# Reading a nanobody interface, one mutant at a time

The target is a DUF5655 domain-containing protein from Xanthomonadales, or possibly one domain of it.

Target sequence: MRNRPTTLVDLYKALESIANSLGPIEFVSRQRYILLRSRRVFADVVVMSDALRLAIHLDRIVTHPLIIKTVAEGRQVTVVTKLRTREDLKAVQLLLREAYELSIA

The binder is a nanobody, numbered sequentially along its chain rather than by an antibody scheme.

Starting sequence: QVKLEESGGGLVQAGGSLRLSCAASGRLSSFYSMGWFRQTPGKERELVAAIIIANDVAHYADSVKGRFTISRDNAKSTVYLQMNSLKPEDTAVYYCAADSARKGKYYWGPGTQVTVSS

Modelled complex:
């Protein structure tokens, strides 16, 4: 049985739901991307044509199959993921929680 | 206090190889992970390769998969990056980085220049 891809709208709504469950946050819209902010920005998302690009701001090196790019500035280590399915989103939700917890500490 | 020192950089022609070394001042087992980042002027430091110290699981940027290999030697407290089939796009300052087992401790070396001429 073939899995059908989640529509990008449904996937973005699932991300919003997970993010809101972490605690108080603000979604700040920019031209091409949405910032997820608590006491500071801990993630951002770009809605691409076929995926969500989710950048997650951490303070450590992380290895994960869905990471397409990792960048560092000072103590911040940002992992960039490309998410196409709800399963992809589930696979990174603990990283998103870690970033949120760092942002309110 | 942890010190990291890179060596092995230099000038090499496209298609060539280099091996970078990163010597740590303490035991590697004190780190959660180690890795290599690279940076060109005006850009962020980008991860090239990382290794989890406890189990040797490695991760590579897509742009270097199949060409670069990260490894380590616990007795020498050293992590290596073997860089094969080098391309001009690999030209950058390469930084060794270590993430300590304690949260919030992240260490950098001073960097070593790698220049790949076409």
């Amino acid at each position: 049985m073939r899995n059908r891809p989640t529509t990008l709208v449904d996937l973005y709504k699932a991300l919003e739901s997970i993010a809101n469950s972490l605690g108080p946050i603000e979604f700040v819209s920019r031209q091409r991307y949405i910032l997820l902010r608590s006491r500071r920005v801990f993630a951002d998302v770009v809605v691409m044509s076929d995926a969500l690009r989710l950048a997650i701001h951490l303070d450590r090196i992380v290895t994960h199959p869905l990471i397409i790019k990792t960048v560092a500035e000072g103590r911040q280590v940002t992992v960039v993921t490309k998410l196409r399915t709800r399963e992809d989103l589930k696979a990174v939700q603990l990283l998103l929680r870690e970033a949120y917890e760092l942002s309110i500490a | 206090q942890v010190k990291l020192e890179e060596s092995g950089g230099g000038l090499v022609q496209a298609g060539g190889s280099l091996r970078l070394s990163c010597a740590a001042s303490g035991r590697l087992s004190s780190f959660y992970s180690m890795g290599w980042f690279r940076q060109t002027p005006g850009k962020e430091r980008e991860l090239v390769a990382a290794i989890i110290i406890a189990n040797d699981v490695a991760h590579y940027a897509d742009s270097v998969k199949g060409r670069f290999t990260i490894s380590r030697d616990n007795a020498k407290s050293t992590v290596y990056l073997q860089m094969n089939s080098l391309k001009p796009e690999d030209t950058a300052v390469y930084y060794c980085a270590a993430d300590s087992a304690r949260k919030g401790k992240y260490y950098w070396g001073p960097g070593t220049q790698v220049t790949v001429s076409s």

The target's site comprises a loop running from D59 to H64, a strand from K69 to E73, and nearby G74, V77 and the helical residues E98 and L102. At the outset, the binder's framework residues R45 and L47 form backbone hydrogen bonds with target A72 and T70, while its CDR2 and CDR3 meet the target loop.

Every structure and every effect on binding here comes from computation, not experiment. Each mutant is compared with the parent sequence, meaning the best design up to that point.

## D99S

Can you tell me whether D99S, in CDR3, improves or worsens predicted binding?

Result: It improves it. The aspartate rests against target R60. Serine keeps that contact and adds a hydrogen bond to the backbone of target I61. Binder S33 also bonds to that backbone, and binder Y106 gains contact with target R60. A small hydroxyl side chain seems to suit this loop better than a carboxylate, even beside an arginine. D99S joins the parent sequence.

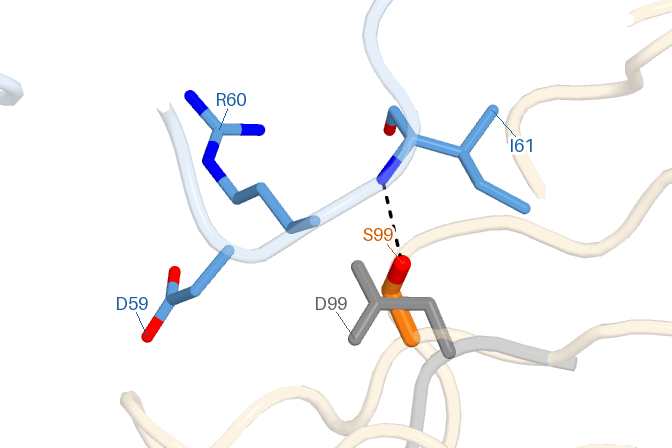
D99S beside target D59, R60 and I61, with the old side chain gray, the new one orange and target residues blue. In every panel, a dashed line is a polar contact in that particular model; only those that persist from model to model count as bonds in the text.

## S33N

With S33N, in CDR1, is the binder predicted to become less sticky toward the target?

Result: Yes, less sticky. Both serine and asparagine lie against target I61 and hydrogen-bond to its backbone, so the contacts don't explain the loss. The larger amide may fit less comfortably. S33 stays.

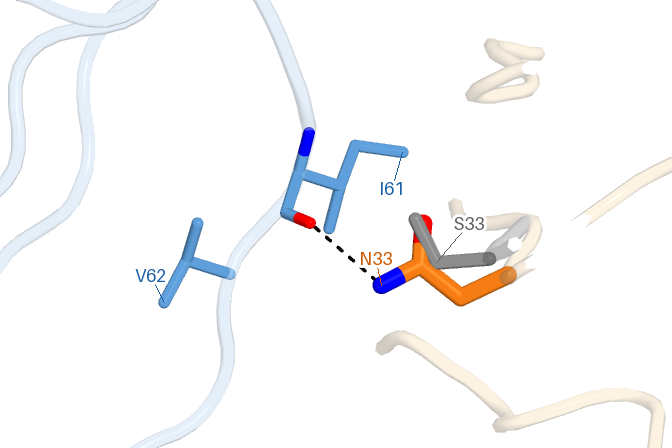
S33N near target I61 and V62.

## Y106T

How does predicted binding shift, if at all, with Y106T in CDR3?

Result: It shifts sharply upward. Tyrosine spreads across target R60, I61 and V77, whereas threonine makes a hydrogen bond to the backbone of target D59. Elsewhere, binder Y32 gains contact with target V62, and binder W108 loses a hydrogen bond to the backbone of target G74. A compact polar residue may let the surfaces settle together better than a broad ring does. Y106T is carried forward.

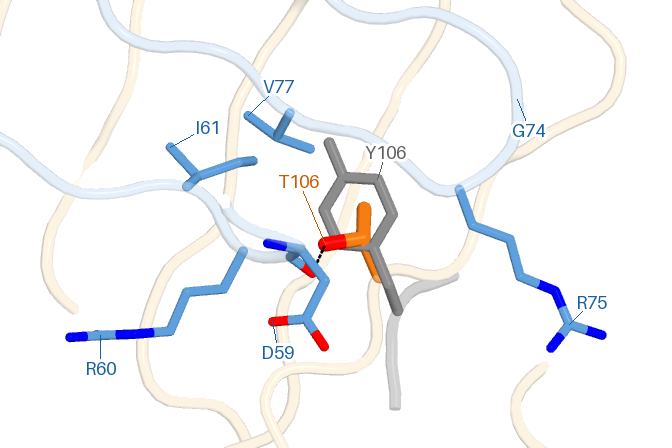
Y106T among target D59, R60, I61 and V77.

## I52L/G104N

Does I52L/G104N, in CDR2 and CDR3, improve or worsen modelled binding?

Result: It worsens it. Isoleucine sits against target T63, which the differently branched leucine only grazes. Glycine brushes target D59 and R60, and asparagine brushes D59 alone. Binder Y32 also loses target V62. Looser packing is a plausible cause, though we cannot divide the blame between the mutations. Neither is kept.

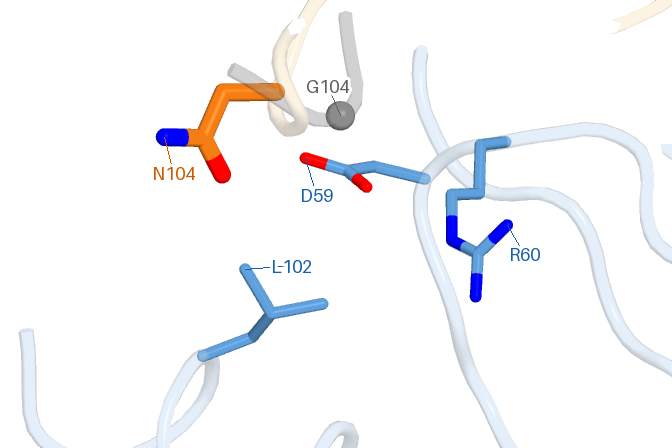
G104N near target D59, R60 and L102.

## M34Y

Should we expect M34Y, in CDR1, to make the binder less sticky?

Result: No, it is predicted to be about equally sticky. Methionine and tyrosine both make only glancing contact with target I61. Binder S99 gains packing against that residue, while binder Y32 and I52 lose target V62 and T63, so the changes may roughly cancel. The parent sequence stands.

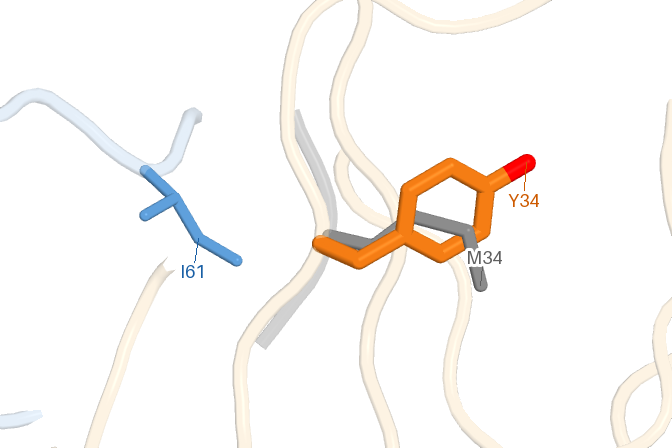
M34Y beside target I61.

## G35I/H59I

Which way does computed binding move with G35I/H59I, in CDR1 and CDR2?

Result: Steeply downward. In the parent sequence, G35 skims target I61 and H59 leans on target T63. The mutant yields no reliable bound arrangement, leaving no new contacts to read. Isoleucine might crowd the space glycine leaves open, or replace histidine poorly, or both. The pair is discarded.

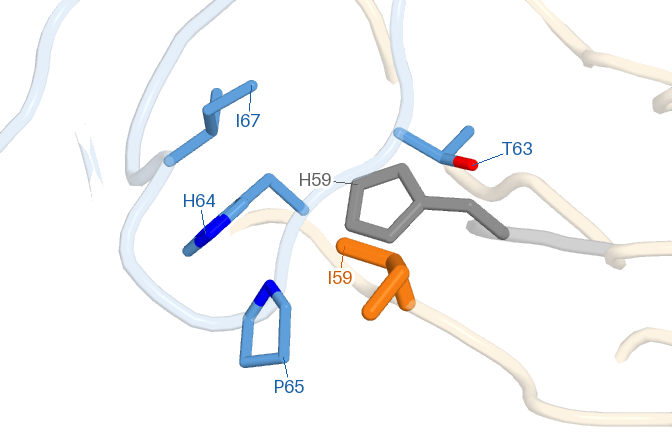
H59I with target T63, H64, P65 and I67.

## A97M

Can you tell whether A97M, at the base of CDR3, helps or hurts predicted binding?

Result: It hurts. Alanine only just reaches target I61, and methionine presses against it. Binder Y32 trades target V62 for a hydrogen bond to target R60, and binder W108 regains its bond to target G74. Binder R45 loses its packing against target A72, while binder E44 no longer sits near the like-charged target E73. Much of this looks helpful, so the contacts give no clear explanation. A97 stays.

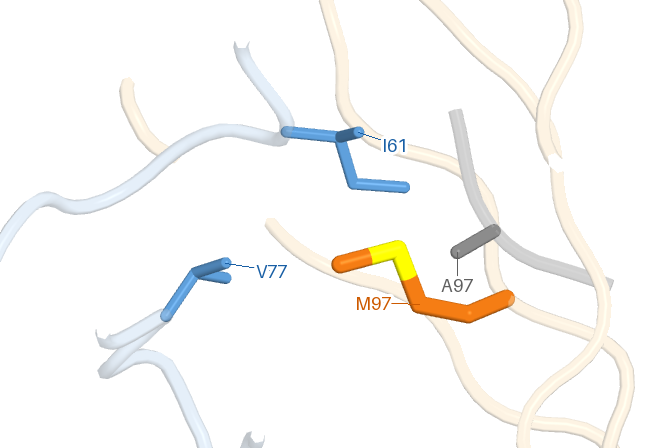
A97M near target I61 and V77.

## Y32E/G104H

With Y32E/G104H, in CDR1 and CDR3, does the modelled binder become less sticky?

Result: No, it becomes stickier. Tyrosine's contact with target V62 gives way to a salt bridge between glutamate and target R60. Where glycine brushed target D59 and R60, histidine reaches L102 on the target helix. Binder S99 also gains contact with target I61. Charge pairing and added packing could both contribute, and neither mutation is tested alone. Both enter the parent sequence.

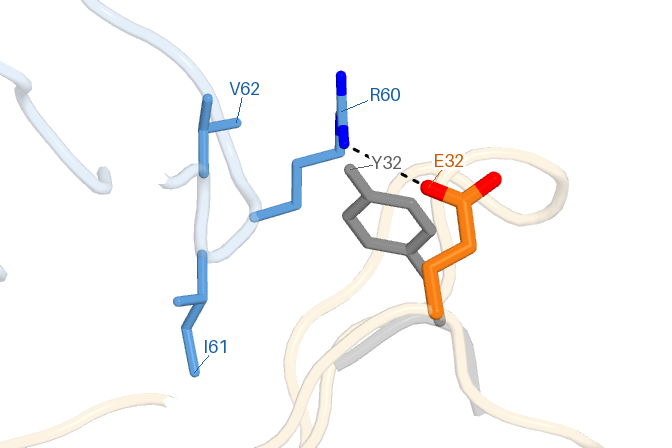
Y32E beside target R60, I61 and V62.

## H59Y

How does predicted binding respond to H59Y, in CDR2?

Result: It falls steeply. In the current parent sequence, histidine both touches target T63 and hydrogen-bonds to it. Tyrosine meets target P65 instead, and the binder docks differently. The longer ring presumably cannot reproduce histidine's polar geometry. H59 stays.

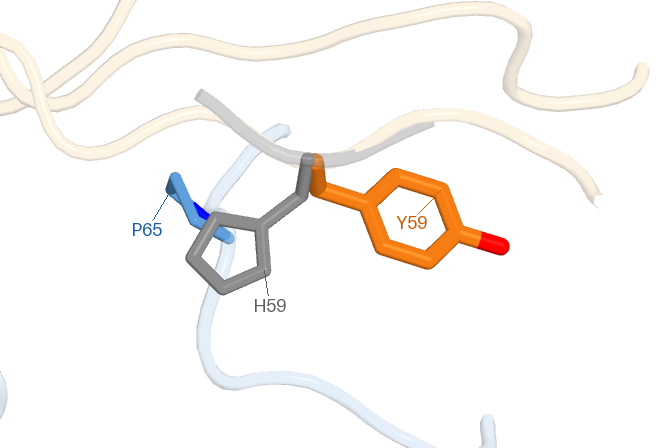
H59Y and target P65, with the old binder laid onto the new pose.

## E32Q/S99L

Is E32Q/S99L, in CDR1 and CDR3, expected to improve or worsen binding?

Result: The prediction is much worse, and no dependable complex emerges. Glutamine lacks the charge behind E32's salt bridge to target R60. Leucine is bulkier than S99, which nestles against target R60 and I61, and has no hydroxyl to offer the I61 backbone. Either change could be responsible, and both are dropped.

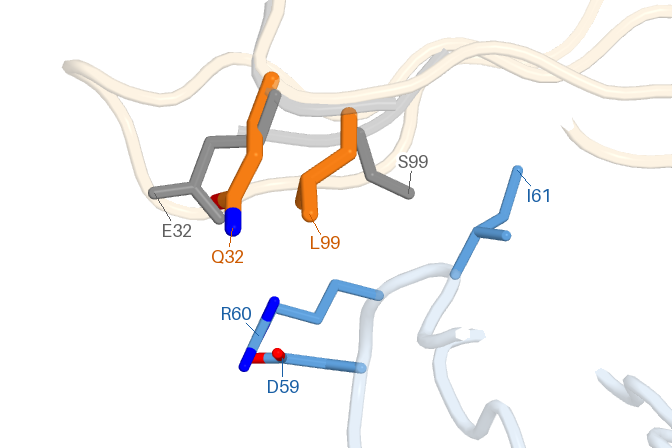
S99L/E32Q near target D59, R60 and I61, with the mutant laid onto the earlier design's pose.

## T106S

Does T106S, in CDR3, leave the binder less sticky in the prediction?

Result: Yes, less sticky. Both residues hydrogen-bond to the backbone of target D59, so that bond cannot account for the difference. Threonine's extra methyl may help orient the hydroxyl or fill a small gap, although the contacts don't show it. T106 is retained.

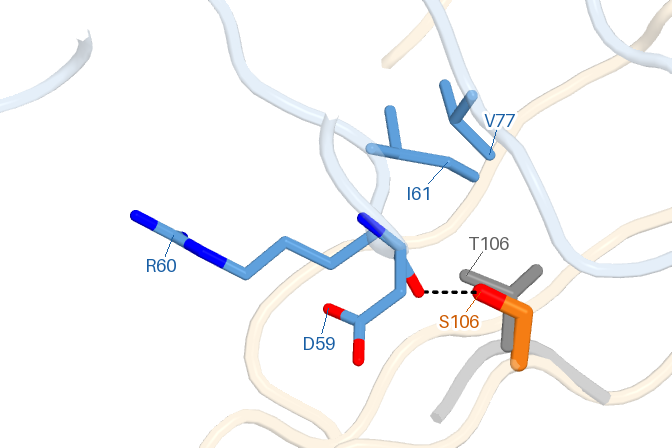
T106S among target D59, R60, I61 and V77.

## H59R

What shift, if any, does H59R in CDR2 bring to modelled binding?

Result: A large downward one. Histidine's packing and hydrogen bond at target T63 disappear. Arginine lies along target P65 and I68 and bonds to the backbone of target I67, with the binder in a different orientation. As with tyrosine, new contacts farther along the target chain apparently fail to replace the hold on T63. The mutation is dropped.

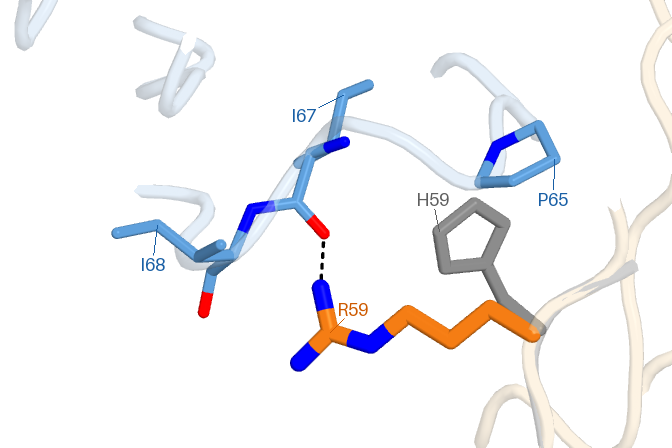
H59R with target P65, I67 and I68, the old binder laid onto the new pose.

## K103E/H104R

Can you say whether K103E/H104R, both in CDR3, improves or worsens computed binding?

Result: It worsens it. Position 103 makes no lasting target contact as either lysine or glutamate. At 104, histidine's contact with target L102 is replaced by arginine's salt bridge to target E98, but the arginine also sits near the positive target R60. Binder K105 likewise comes near target R75. Repulsion and lost packing may outweigh the bridge, though K103E could also matter. Neither is kept.

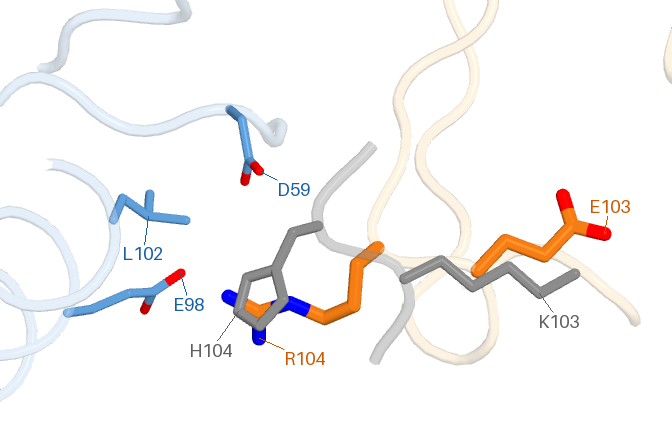
H104R/K103E with target D59, E98 and L102.

## G35S/H59F

With G35S/H59F, in CDR1 and CDR2, would you expect a less sticky binder?

Result: Yes, the predicted binder is far less sticky. Serine, like glycine, only skims target I61. Phenylalanine covers target T63, H64 and P65 but cannot make histidine's hydrogen bond to T63. Binder S33 loses both its bond and its packing at target I61, and binder S99 loses target R60. Binder H104 gains a hydrogen bond to target D59 and binder T106 meets target I61, apparently too little compensation. Either mutation may have disturbed the grip on the loop, and both are discarded.

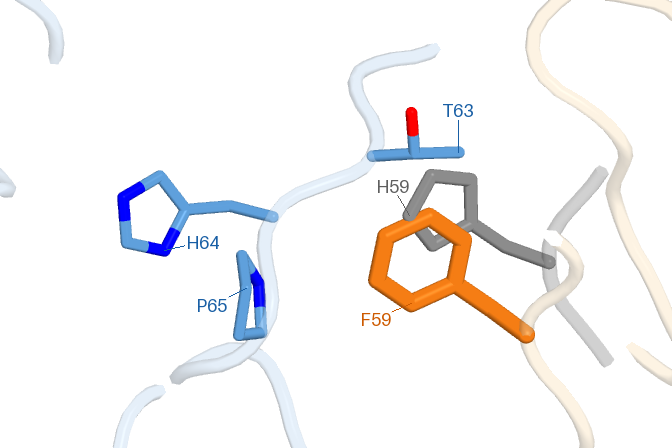
H59F beside target T63, H64 and P65.

## G35M/S99D

How does predicted binding shift with G35M/S99D, in CDR1 and CDR3?

Result: Far downward, with no credible docking to inspect. Methionine adds bulk where glycine lay just within reach of target I61. Aspartate replaces the serine that touches target R60 and I61 and bonds to the I61 backbone. The earlier gain from D99S suggests this reversal contributes, but G35M may too. The parent sequence is unchanged.

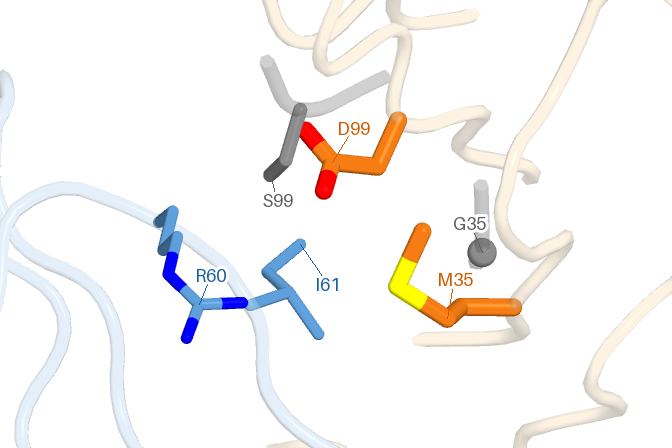
S99D/G35M near target R60 and I61.

## S99W

Does S99W, in CDR3, strengthen or weaken modelled binding?

Result: It weakens it greatly. Tryptophan keeps serine's contact with target R60 but loses both the packing and the backbone hydrogen bond at target I61. Binder H104 gains a bond to target D59, which does not rescue it. This single mutation supports the inference that position 99 needs a small side chain able to bond to the loop. S99 stays.

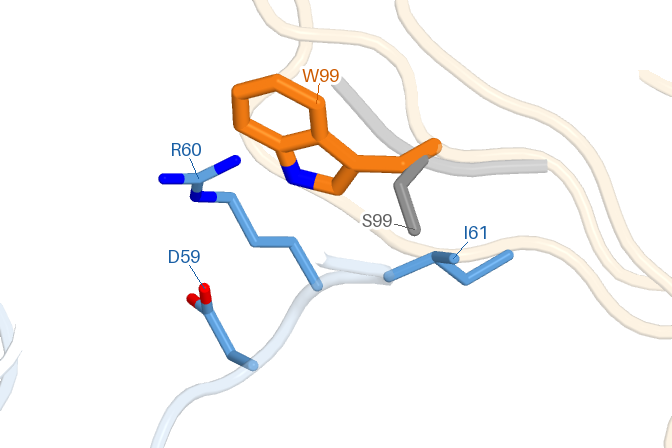
S99W with target D59, R60 and I61.

## S33L

Is S33L, in CDR1, predicted to make the binder less sticky?

Result: Yes, less sticky. Leucine still rests against target I61, but serine's hydrogen bond to that backbone is gone. Since asparagine keeps the bond and also fares worse, small size probably matters alongside polarity. S33 is retained.

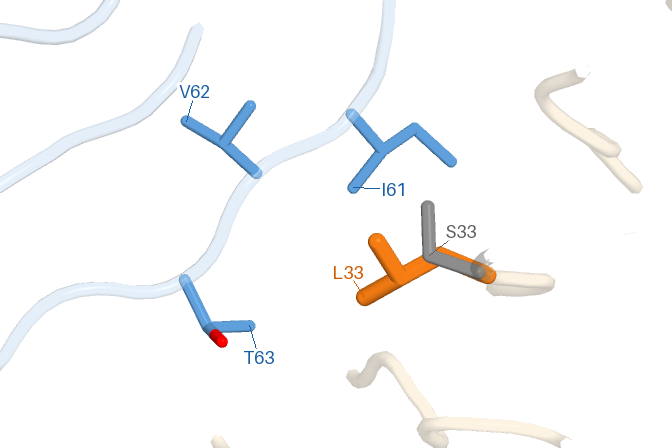
S33L beside target I61, V62 and T63.

## What the target wants

The best design overall is Y32E/D99S/G104H/Y106T. It is predicted to bind far better than the starting nanobody, with a confidently modelled interface.

Final sequence: QVKLEESGGGLVQAGGSLRLSCAASGRLSSFESMGWFRQTPGKERELVAAIIIANDVAHYADSVKGRFTISRDNAKSTVYLQMNSLKPEDTAVYYCAASSARKHKTYWGPGTQVTVSS

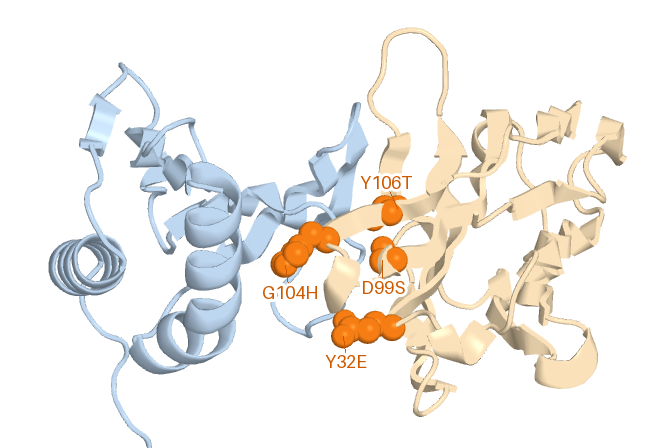
The final complex, with the target pale blue, the binder pale orange and side chains that differ from the start as orange spheres.

The predictions favor small hydroxyl side chains facing the backbone of the target loop: binder S33 and S99 at target I61, and binder T106 at target D59. They also favor histidine at binder position 59, which both fits against target T63 and hydrogen-bonds to it, with binder I52 alongside. A glutamate at 32 pairing with target R60 and a histidine at 104 against target L102 are favored together, their separate contributions unknown.

The framework supplies the rest of the modelled interface. Binder R45 and L47 bond backbone to backbone with the target strand, while binder F37, E44, E46 and W108 lie against it. No mutant changes these positions, so their side-chain preferences remain untested.

The predictions argue against larger residues at binder positions 33, 97 and 99, against tyrosine or serine in place of T106, and against replacing H59. More tentatively, because the evidence comes from double mutants, they favor keeping G35 and avoiding positive charge near target R60. Throughout, a close fit with well-placed polar groups appears to count for more than added bulk.